A binder for this site has to cover greasy leucine, isoleucine and valine side chains while accommodating the histidines, serines and asparagines scattered among them, many of which sit on loops. The surface belongs to a family 2C serine/threonine phosphatase from Malacoplasma. Every structure and outcome here comes from computation, with nothing measured at the bench.

Target sequence: MKIAKSLNEKRIIFNKSDTGFIRKTNEDYAWSGTNSVLDSLLIVSDGVGSYEGSDKASEIVSKVFSKSFLSLEYISIDVKKWFEKNIVRAKMIMKEHIKDNGRHMNMATTLVLALIIKKEVHVFWIGDSRAYLIDKKEATQLTEDHNLLNHLLNLNLTHDEIMKYKKHLHSITNSISASTEMAQKYDYLSIPLKSNNFIFLASDGFYNFCQLNNLFDIISDDTNKEVITDELVSNAITNGSNDNISFSYFGLLKES

The starting design, a 64-residue minibinder: MTREERKLLAKLEKELELYGYLINMYETRAIEYGGAPPEEERLKQMYKRLYAETYREYMELRNS

The predicted pose of the binder on its target:
């Protein structure tokens, strides 16, 4: 009898990004990966400012982070310094891309990123792409959207003061662009990694059109992740999503 | 620093936060839509000027 088999945890990691039914191009990017020491990284990025024949901001940013992550050696890192260094690198690549393709081409993207190392989940975000903690009972939103409404509420403005900006309340107030005039603002939190939970990242084309509380049982099925995630995309479209649809998730399931 | 100076610093900080949010919002909208309406561009430039003026006042007070 092997006691070690009763202690094994199943790792589930996957991502999906779909253009959706209405959009002509996919300006989202999703990525997930595990390195040689079994640390993991999840990325979802929702790009703006599409151009024919050019790389998109979401892909540029995501590839900077994924390539840096995959090159990490087995040593402790300062996760905030790692994030900030790669943001600077991503902005330099965006600036070069704009310069090569003409001065009138601008690009920006949101980013939500989960770095899973040393039994901790480190979540970084810029914009209104979201991270959730998913368990059997519910989905709990970890991130607070960077939009004008949330920032005005955080300044403790009155209802009447907030309503002066009524037409822009859901507009995002933070994104990654090629601008280097100011240090990039971002938010961060960390939580302990727990078994029988998922970290789930999503763009708004997904999270506004899916019943997030049902996700645990759906994504716990590791036998056919492509079919399962295609159905999640189809359901978002059926529920009215007109946008690009992207998500990325990771979890550890105890085997019973 | 006096109580009145502390209150002014806090007011200036909130103004800087508000102007910064509005500048970032208008910049992102301009990228998303491939350009900004002239009214939004004028508003963005106004908030940039307000930010710079408020930042200078904040730093002079903080460093006095």
């Amino acid at each position: 009898m092997k006691i070690a088999k009763s202690l094994n945890e199943k790792r589930i990691i996957f991502n999906k990004s779909d253009t959706g039914f209405i959009r002509k191009t996919n300006e989202d990017y999703a990525w997930s990966g595990t390195n040689s020491v079994l640390d993991s990284l999840l990325i979802v990025s929702d790009g703006v400012g599409s151009y024919e024949g050019s790389d998109k901001a979401s892909e540029i940013v995501s590839k900077v982070f994924s390539k840096s992550f995959l090159s990490l050696e087995y040593i402790s890192i300062d996760v905030k310094k790692w994030f900030e260094k790669n943001i600077v690198r991503a902005k330099m690549i965006m600036k070069e891309h704009i310069k090569d393709n003409g001065r009138h081409m601008n690009m920006a993207t949101t980013l939500v990123l989960a770095l899973i190392i040393k039994k901790e989940v480190h979540v970084f975000w810029i914009g209104d792409s979201r991270a959730y903690l998913i368990d059997k009972k519910e989905a709990t939103q970890l991130t607070e959207d960077h939009n004008l409404l949330n920032h005005l509420l955080n300044l403790n403005l009155t209802h009447d003061e907030i309503m002066k900006y009524k037409k822009h309340l859901h507009s995002i107030t933070n994104s990654i662009s090629a601008s280097t005039e100011m240090a990039q603002k971002y938010d961060y939190l960390s939580i302990p990694l727990k078994s029988n939970n998922f970290i789930f990242l999503a763009s708004d084309g997904f999270y506004n059109f899916c019943q997030l509380n049902n996700l645990f049982d759906i994504i716990s099925d590791d036998t056919n992740k492509e079919v399962i995630t295609d159905e999640l995309v189809s359901n978002a479209i059926t529920n009215g999503s007109n946008d690009n649809i992207s998500f990325s998730y990771f979890g550890l399931l105890k085997e019973s | 620093m006096t109580r009145e100076e502390r209150k002014l610093l806090a007011k200036l900080e909130k103004e800087l936060e508000l102007y910064g949010y509005l500048i970032n919002m208008y910049e992102t909208r301009a990228i998303e839509y491939g350009g900004a309406p002239p009214e939004e561009e004028r508003l963005k430039q106004m908030y940039k000027r307000l930010y710079a003026e408020t930042y200078r006042e904040y730093m002079e007070l903080r460093n006095s």

The binder meets the target with its first helix. Binder Lys14, Glu17, Leu18 and Tyr21 gather around target Leu155. In the middle, binder Leu22 and Met25 share target Leu148, and toward the end of the helix Thr28, Arg29, Ile31 and Glu32 reach the target's loops and strands. Each variant is built on the best design so far, called the template, and compared with it.

Does K14Q reduce how well the binder holds onto the target?

Prediction: No, the hold is about the same, and the template stays. Binder Lys14 rests against target Leu155. Glutamine keeps that contact and adds a hydrogen bond to the leucine's backbone. The bond brings no clear benefit, perhaps because it only replaces bonds that both partners would otherwise make with water.

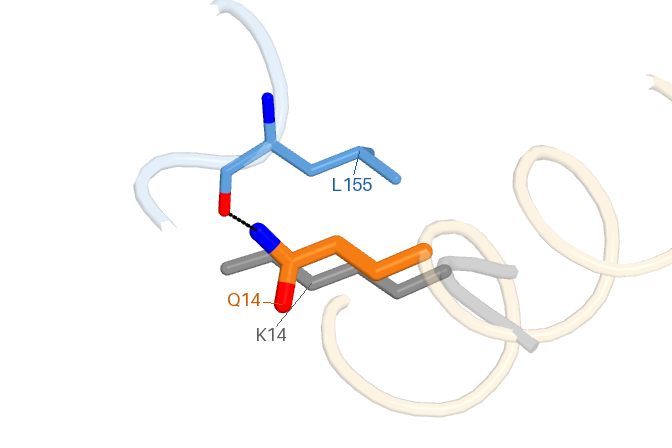
K14Q beside target Leu155, with the old side chain in gray, the new one in orange and the target in blue. Each close-up shows one of several predicted models, with close polar atoms joined by dashes; only those that persist from model to model count as bonds in the text.

Is L18F+K48H an upgrade?

Prediction: No, a downgrade. In the template, binder Leu18 lies against target Leu155, while Lys48, on the binder's second helix, has no lasting contact. The variant cannot be placed on the target with confidence, so its contacts are unknown. A rigid phenyl ring may fit poorly where leucine sits, though either edit could be responsible.

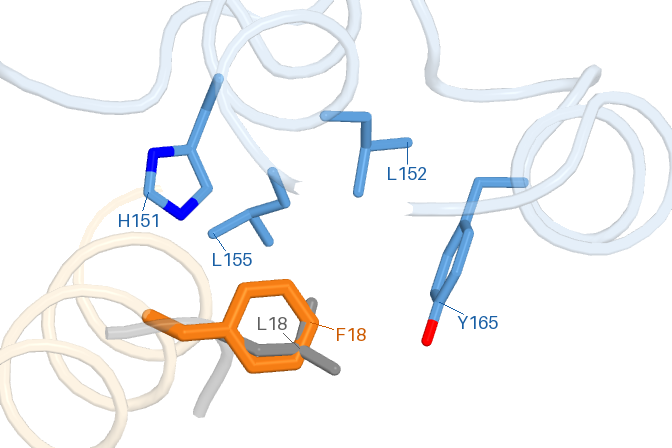
L18F among target His151, Leu152, Leu155 and Tyr165.

What is L18Y+R29K likely to do to binding?

Prediction: Likely diminish it. This pair changes both the binder leucine next to target Leu155 and the binder arginine that leans on target His168. Tyrosine adds bulk and a hydroxyl, while lysine keeps the positive charge but gives up arginine's flat tip. No reliable complex emerges, and this variant alone cannot separate the two effects.

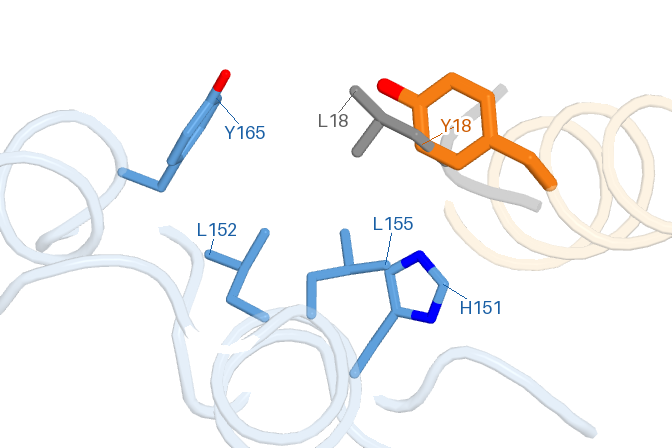
L18Y with target His151, Leu152, Leu155 and Tyr165.

Say we build L18F+E32L into the binder. Gain, loss, or no real change in binding?

Prediction: Loss. Binder Glu32 touches target Val48, so leucine looks like a reasonable hydrophobic partner there, but the variant's placement is uncertain. Every variant with a ring at binder position 18 has fared worse, which suggests limited room near target Leu155. Each also carries a second edit, so the case is circumstantial.

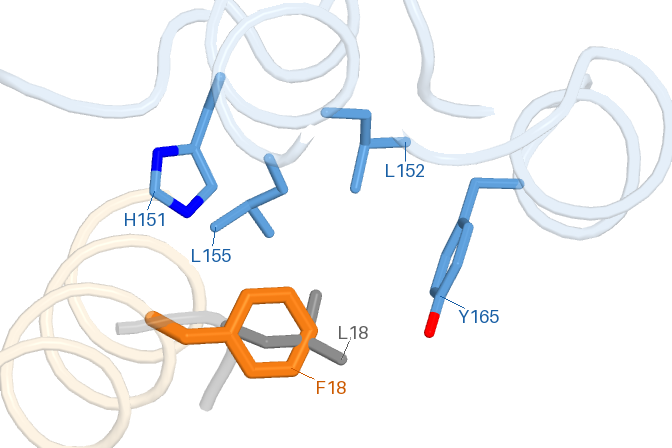
The L18F edit near target His151, Leu152, Leu155 and Tyr165.

Judge the R29K variant: does binding to the target drop?

Prediction: No, it holds about steady, and the template keeps its arginine. Where binder Arg29 lies against target His168, lysine only grazes His168 and Ser171. Binder Tyr21 also loses its contact with target Leu155. Since this edit is tolerated alone, the tyrosine becomes the likelier culprit in L18Y+R29K.

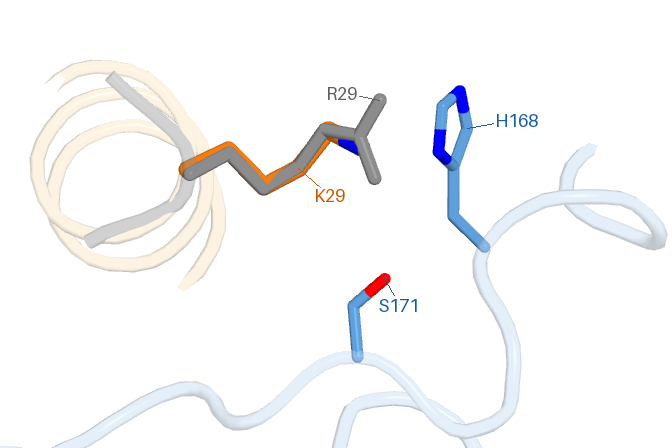
R29K next to target His168 and Ser171.

Does N24Y loosen the binder's hold on the target?

Prediction: Yes, the hold is reduced. Binder Asn24, on the first helix, just brushes target Thr173, and with tyrosine there the binder finds no dependable position. A light contact need not mean spare room: the ring may be too large to sit beside this target loop.

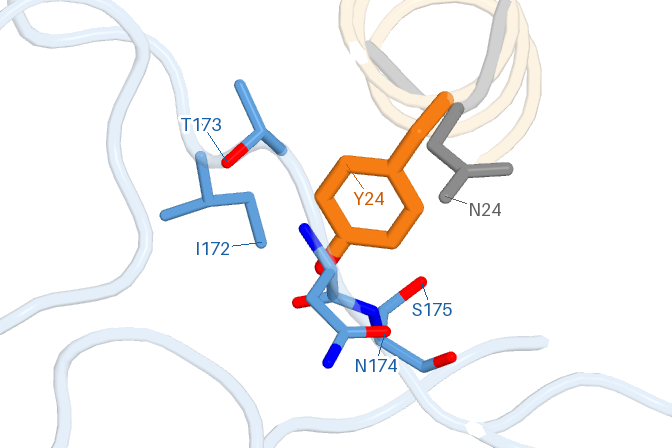
N24Y overlaid on the template's pose, with target Ile172, Thr173, Asn174 and Ser175.

Is Y26N an upgrade?

Prediction: No, a downgrade. Binder Tyr26 makes only glancing contact with target His168, and the variant has no trustworthy placement, so contacts explain little. Asparagine is smaller and less comfortable in a helix than tyrosine, so the cost may lie partly in the binder's own fold.

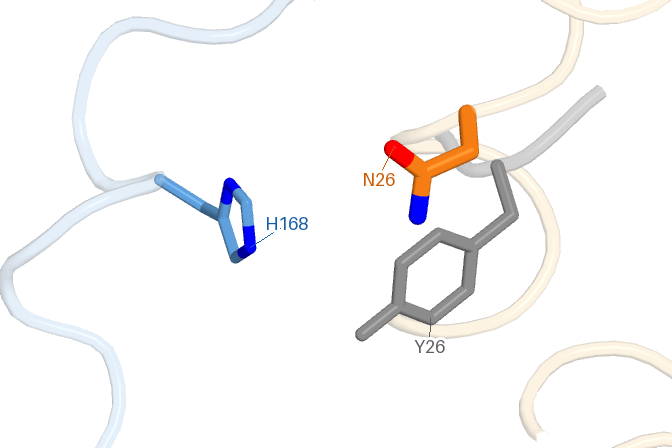
Y26N laid onto the template's pose near target His168.

What is R29Y+E32D likely to do to binding?

Prediction: Likely diminish it. In the template, binder Arg29 meets target His168 and binder Glu32 meets target Val48. The variant's binding geometry is unresolved. Tyrosine replaces a flexible, charged chain with a stiff ring, while aspartate has less reach than glutamate and favors helices less. Either could account for the result.

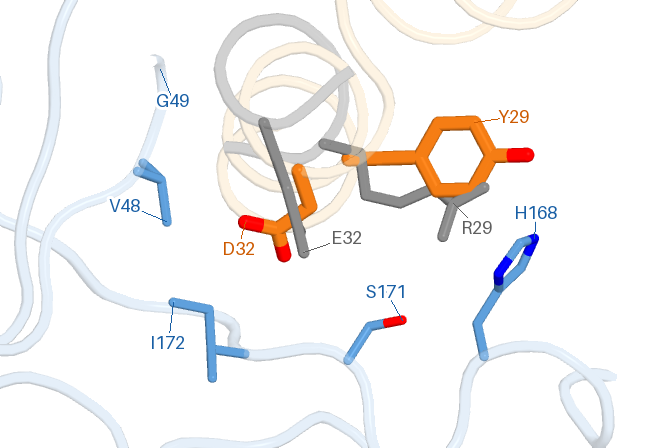
R29Y+E32D overlaid on the template's pose, with target Val48, Gly49, His168, Ser171 and Ile172.

Say we introduce L22F+I31R. Gain, loss, or no real change in binding?

Prediction: A large loss. Both edits alter hydrophobic contacts: binder Leu22 nestles against target Leu148 and Tyr165, and binder Ile31 against target Val48, Asn106, Met107 and Ala108. The variant yields no convincing complex. Arginine would bring a charge into a mostly nonpolar patch and phenylalanine could crowd its neighbors, but their shares of the damage are unknown.

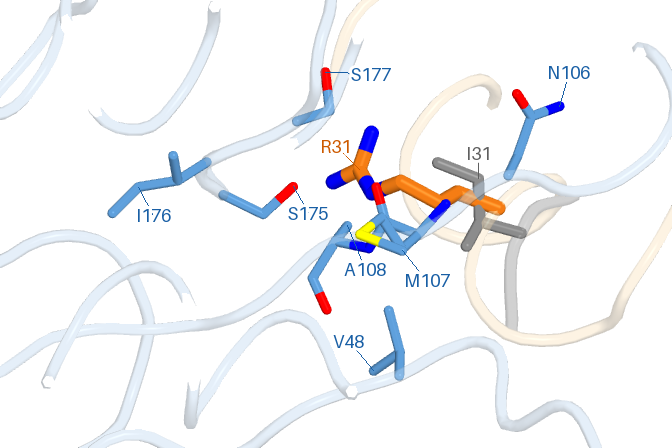
I31R laid onto the template's pose among target Val48, Asn106, Met107, Ala108, Ser175, Ile176 and Ser177.

Judge the E32K+K44Y variant: does binding drop?

Prediction: No, it climbs, and both edits enter the template. Binder Lys32 keeps the glutamate's contact with target Val48 and adds hydrogen bonding to target Ser50 through its backbone. Binder position 44, on the second helix, has no consistent contact before or after, and binder Tyr21 slips off target Leu155. Because the new bonding involves the main chain, the gain may reflect how the helix end settles more than any pairing of charges. Neither edit is tested alone.

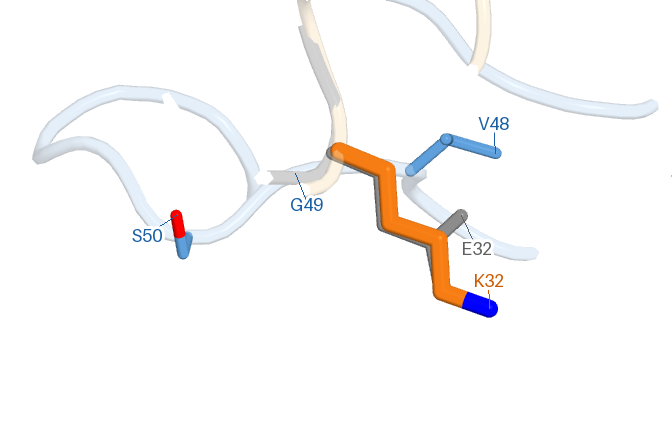
E32K beside target Val48, Gly49 and Ser50.

Does E17T+Y21N weaken the binder's hold?

Prediction: Yes, the hold is reduced. In the current template, binder Glu17 touches target Leu155 and makes a backbone hydrogen bond to target His151, whereas threonine simply rests on His151. Binder Asn21 retains the tyrosine's contacts with target His151 and Thr173 and adds hydrogen bonds to target His151 and Lys185. Meanwhile, binder Lys14 also lets go of target Leu155. The new polar bonds apparently fail to make up for the lost ring and the less covered leucine.

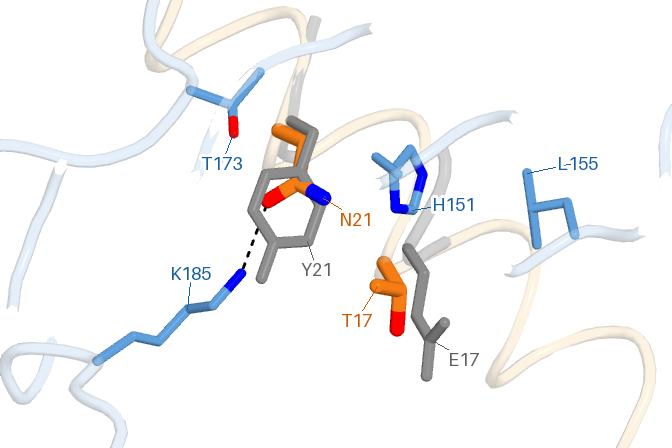
E17T+Y21N with target His151, Leu155, Thr173 and Lys185.

Is M25L an upgrade?

Prediction: No, a downgrade. At the center of the interface, leucine touches the same target residues as binder Met25: Leu148, His168, Ser171 and Thr173. The differences lie elsewhere. On the second helix, binder Lys48 gains a salt bridge to target Glu181 and binder Tyr51 meets target Met182. On the first, binder Glu17 leaves target Leu155 and binder Arg29 loses a hydrogen bond to target Ser171. Branched leucine may seat the binder less well than slender, flexible methionine does.

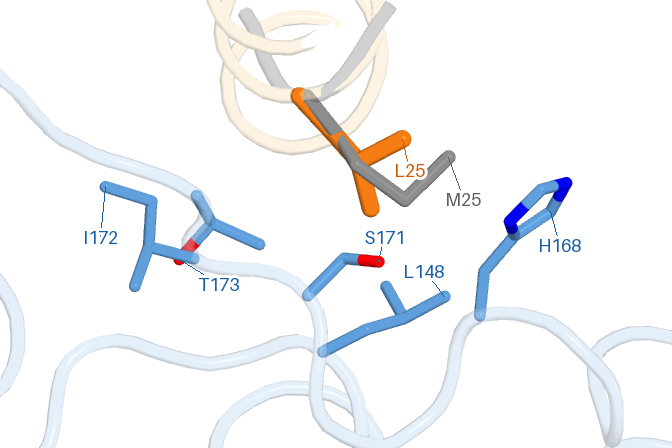
M25L among target Leu148, His168, Ser171, Ile172 and Thr173.

What is I31N+K32R likely to do to binding?

Prediction: Likely diminish it sharply. In the template, binder Ile31 sits on target Asn106, Met107 and Ala108, while binder Lys32 engages target Val48 and Ser50. The variant cannot be positioned reliably. Lysine to arginine is the milder change, and both variants with a polar residue at position 31 fare very badly, so losing the isoleucine is the more plausible cause.

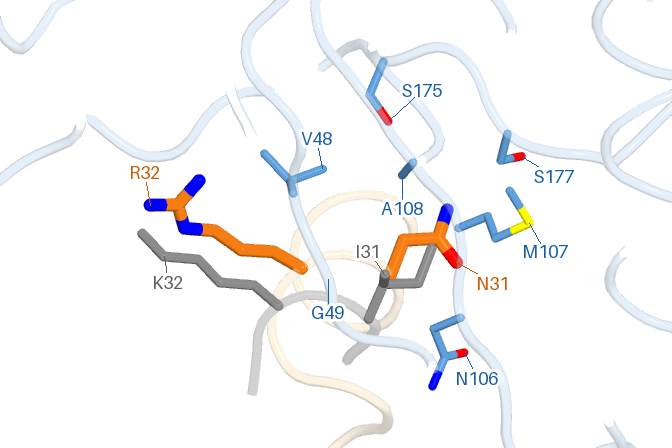
I31N+K32R with target Val48, Gly49, Asn106, Met107, Ala108, Ser175 and Ser177.

Say we put L22G+Y51D into the binder. Gain, loss, or no real change?

Prediction: A large loss. Glycine removes the binder side chain that meets target Leu148 and Tyr165, and it tends to destabilize helices. On the second helix, aspartate replaces a tyrosine that only skims target Met182. With no credible complex to inspect, the missing leucine is the natural suspect, although either edit could disturb the fold.

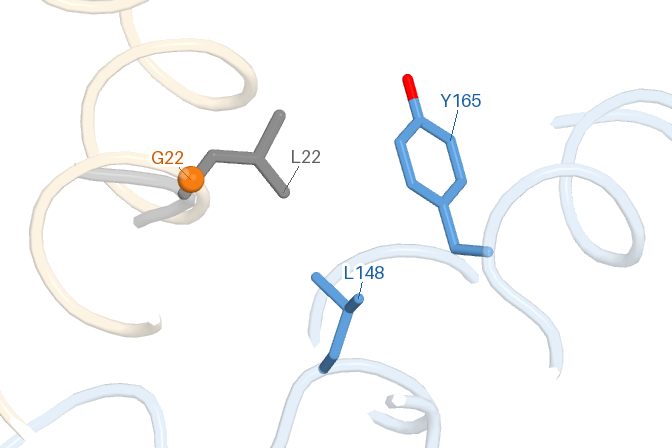
L22G overlaid on the template's pose, beside target Leu148 and Tyr165.

Judge the E40A+Y47F variant: does binding drop?

Prediction: Yes, it drops steeply. Both positions are on the binder's second helix, where Glu40 grazes target His168 and Tyr47 grazes target Tyr165. Such faint contacts do not explain the size of the fall, and the variant's placement is uncertain. The lost carboxylate or hydroxyl might help support the binder's shape.

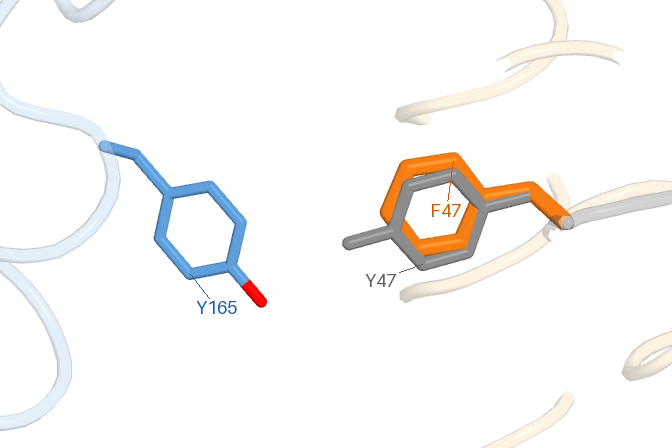
Y47F laid onto the template's pose near target Tyr165.

Does R3E+E17K reduce the binder's hold on the target?

Prediction: No, the hold becomes firmer, and both edits join the template. Binder Lys17 stays against target Leu155 but lacks the glutamate's backbone hydrogen bond to target His151, and binder Tyr21 regains its contact with that leucine. Binder position 3, early in the first helix, makes no stable contact in either form. Better coverage of the leucine may help, as may the rearranged charges, but the credit belongs to the pair.

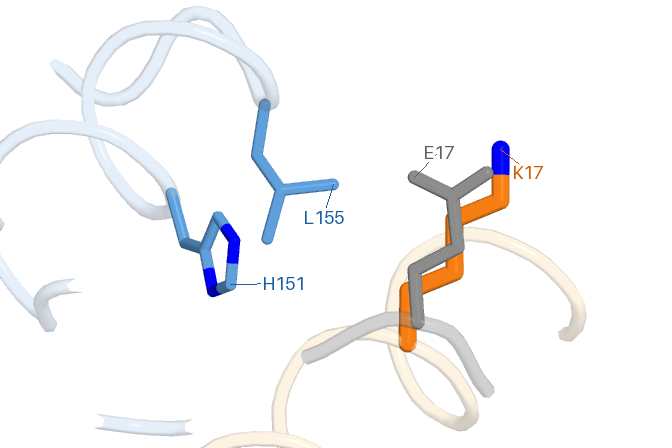
E17K next to target His151 and Leu155.

Is T28I an upgrade?

Prediction: Yes, an upgrade, and the edit is carried forward. Binder Thr28 touches target Ile172 and hydrogen bonds to target Ser175. Isoleucine gives up that bond and lies along target Ile172, Thr173, Asn174 and Ser175. Elsewhere, binder Met25 loses touch with target Thr173, and binder Gly34 loses its backbone hydrogen bonds to target Ser50 and Tyr51. The broader fit seems to outweigh these losses, since even a polar loop offers carbon atoms for a hydrophobic side chain to cover.

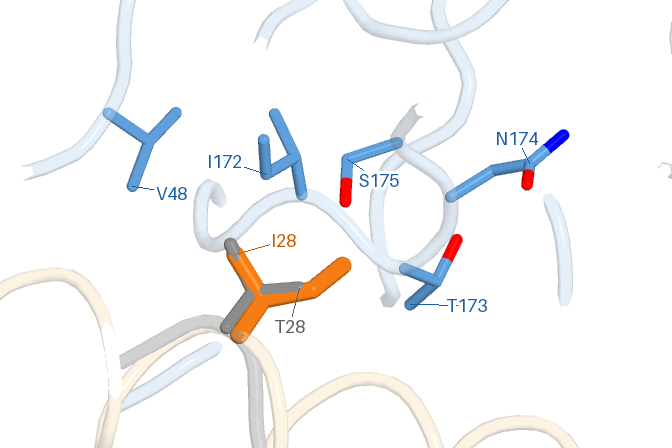
T28I with target Val48, Ile172, Thr173, Asn174 and Ser175.

The best design overall carries R3E+E17K+T28I+E32K+K44Y. It is predicted to bind far better than the start, with a confidently modelled interface.

Final sequence: MTEEERKLLAKLEKELKLYGYLINMYEIRAIKYGGAPPEEERLYQMYKRLYAETYREYMELRNS

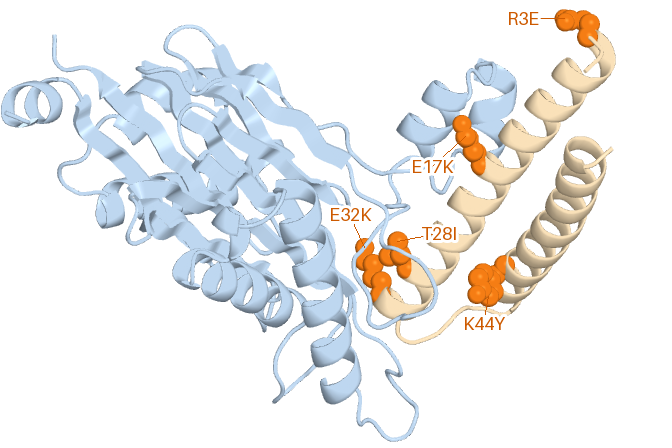
The whole final complex, with the target in pale blue, the binder in pale orange and the side chains that differ from the start as orange spheres.

For this target, the predictions favor a helix with a closely fitted, largely aliphatic face. Binder Leu22 covers target Leu148 and Tyr165, and binder Leu18 also ends up against that tyrosine. Position 25 does better with flexible methionine than with leucine beside target Leu148, His168 and Ser171, and position 28 does better with isoleucine than with threonine along the target loop from Ile172 to Ser175. Those two preferences rest on single edits. Paired edits suggest keeping Leu18 and Leu22, along with hydrophobic Ile31 for target Asn106, Met107 and Ala108.

Around that face, the favored design uses long or aromatic side chains: binder Lys14, Lys17 and Tyr21 on target Leu155, binder Tyr26 and Arg29 on target His168, and binder Lys32 on target Val48. Glutamine at 14 and lysine at 29 appear tolerable.

The predictions argue against tyrosine at binder position 24 and asparagine at 26. More tentatively, they disfavor rings at 18, glycine or phenylalanine at 22, polar residues at 31, and trimming Glu40 and Tyr47 together. An extra hydrogen bond is no guarantee of a predicted gain here, especially when it comes at the expense of close nonpolar contact.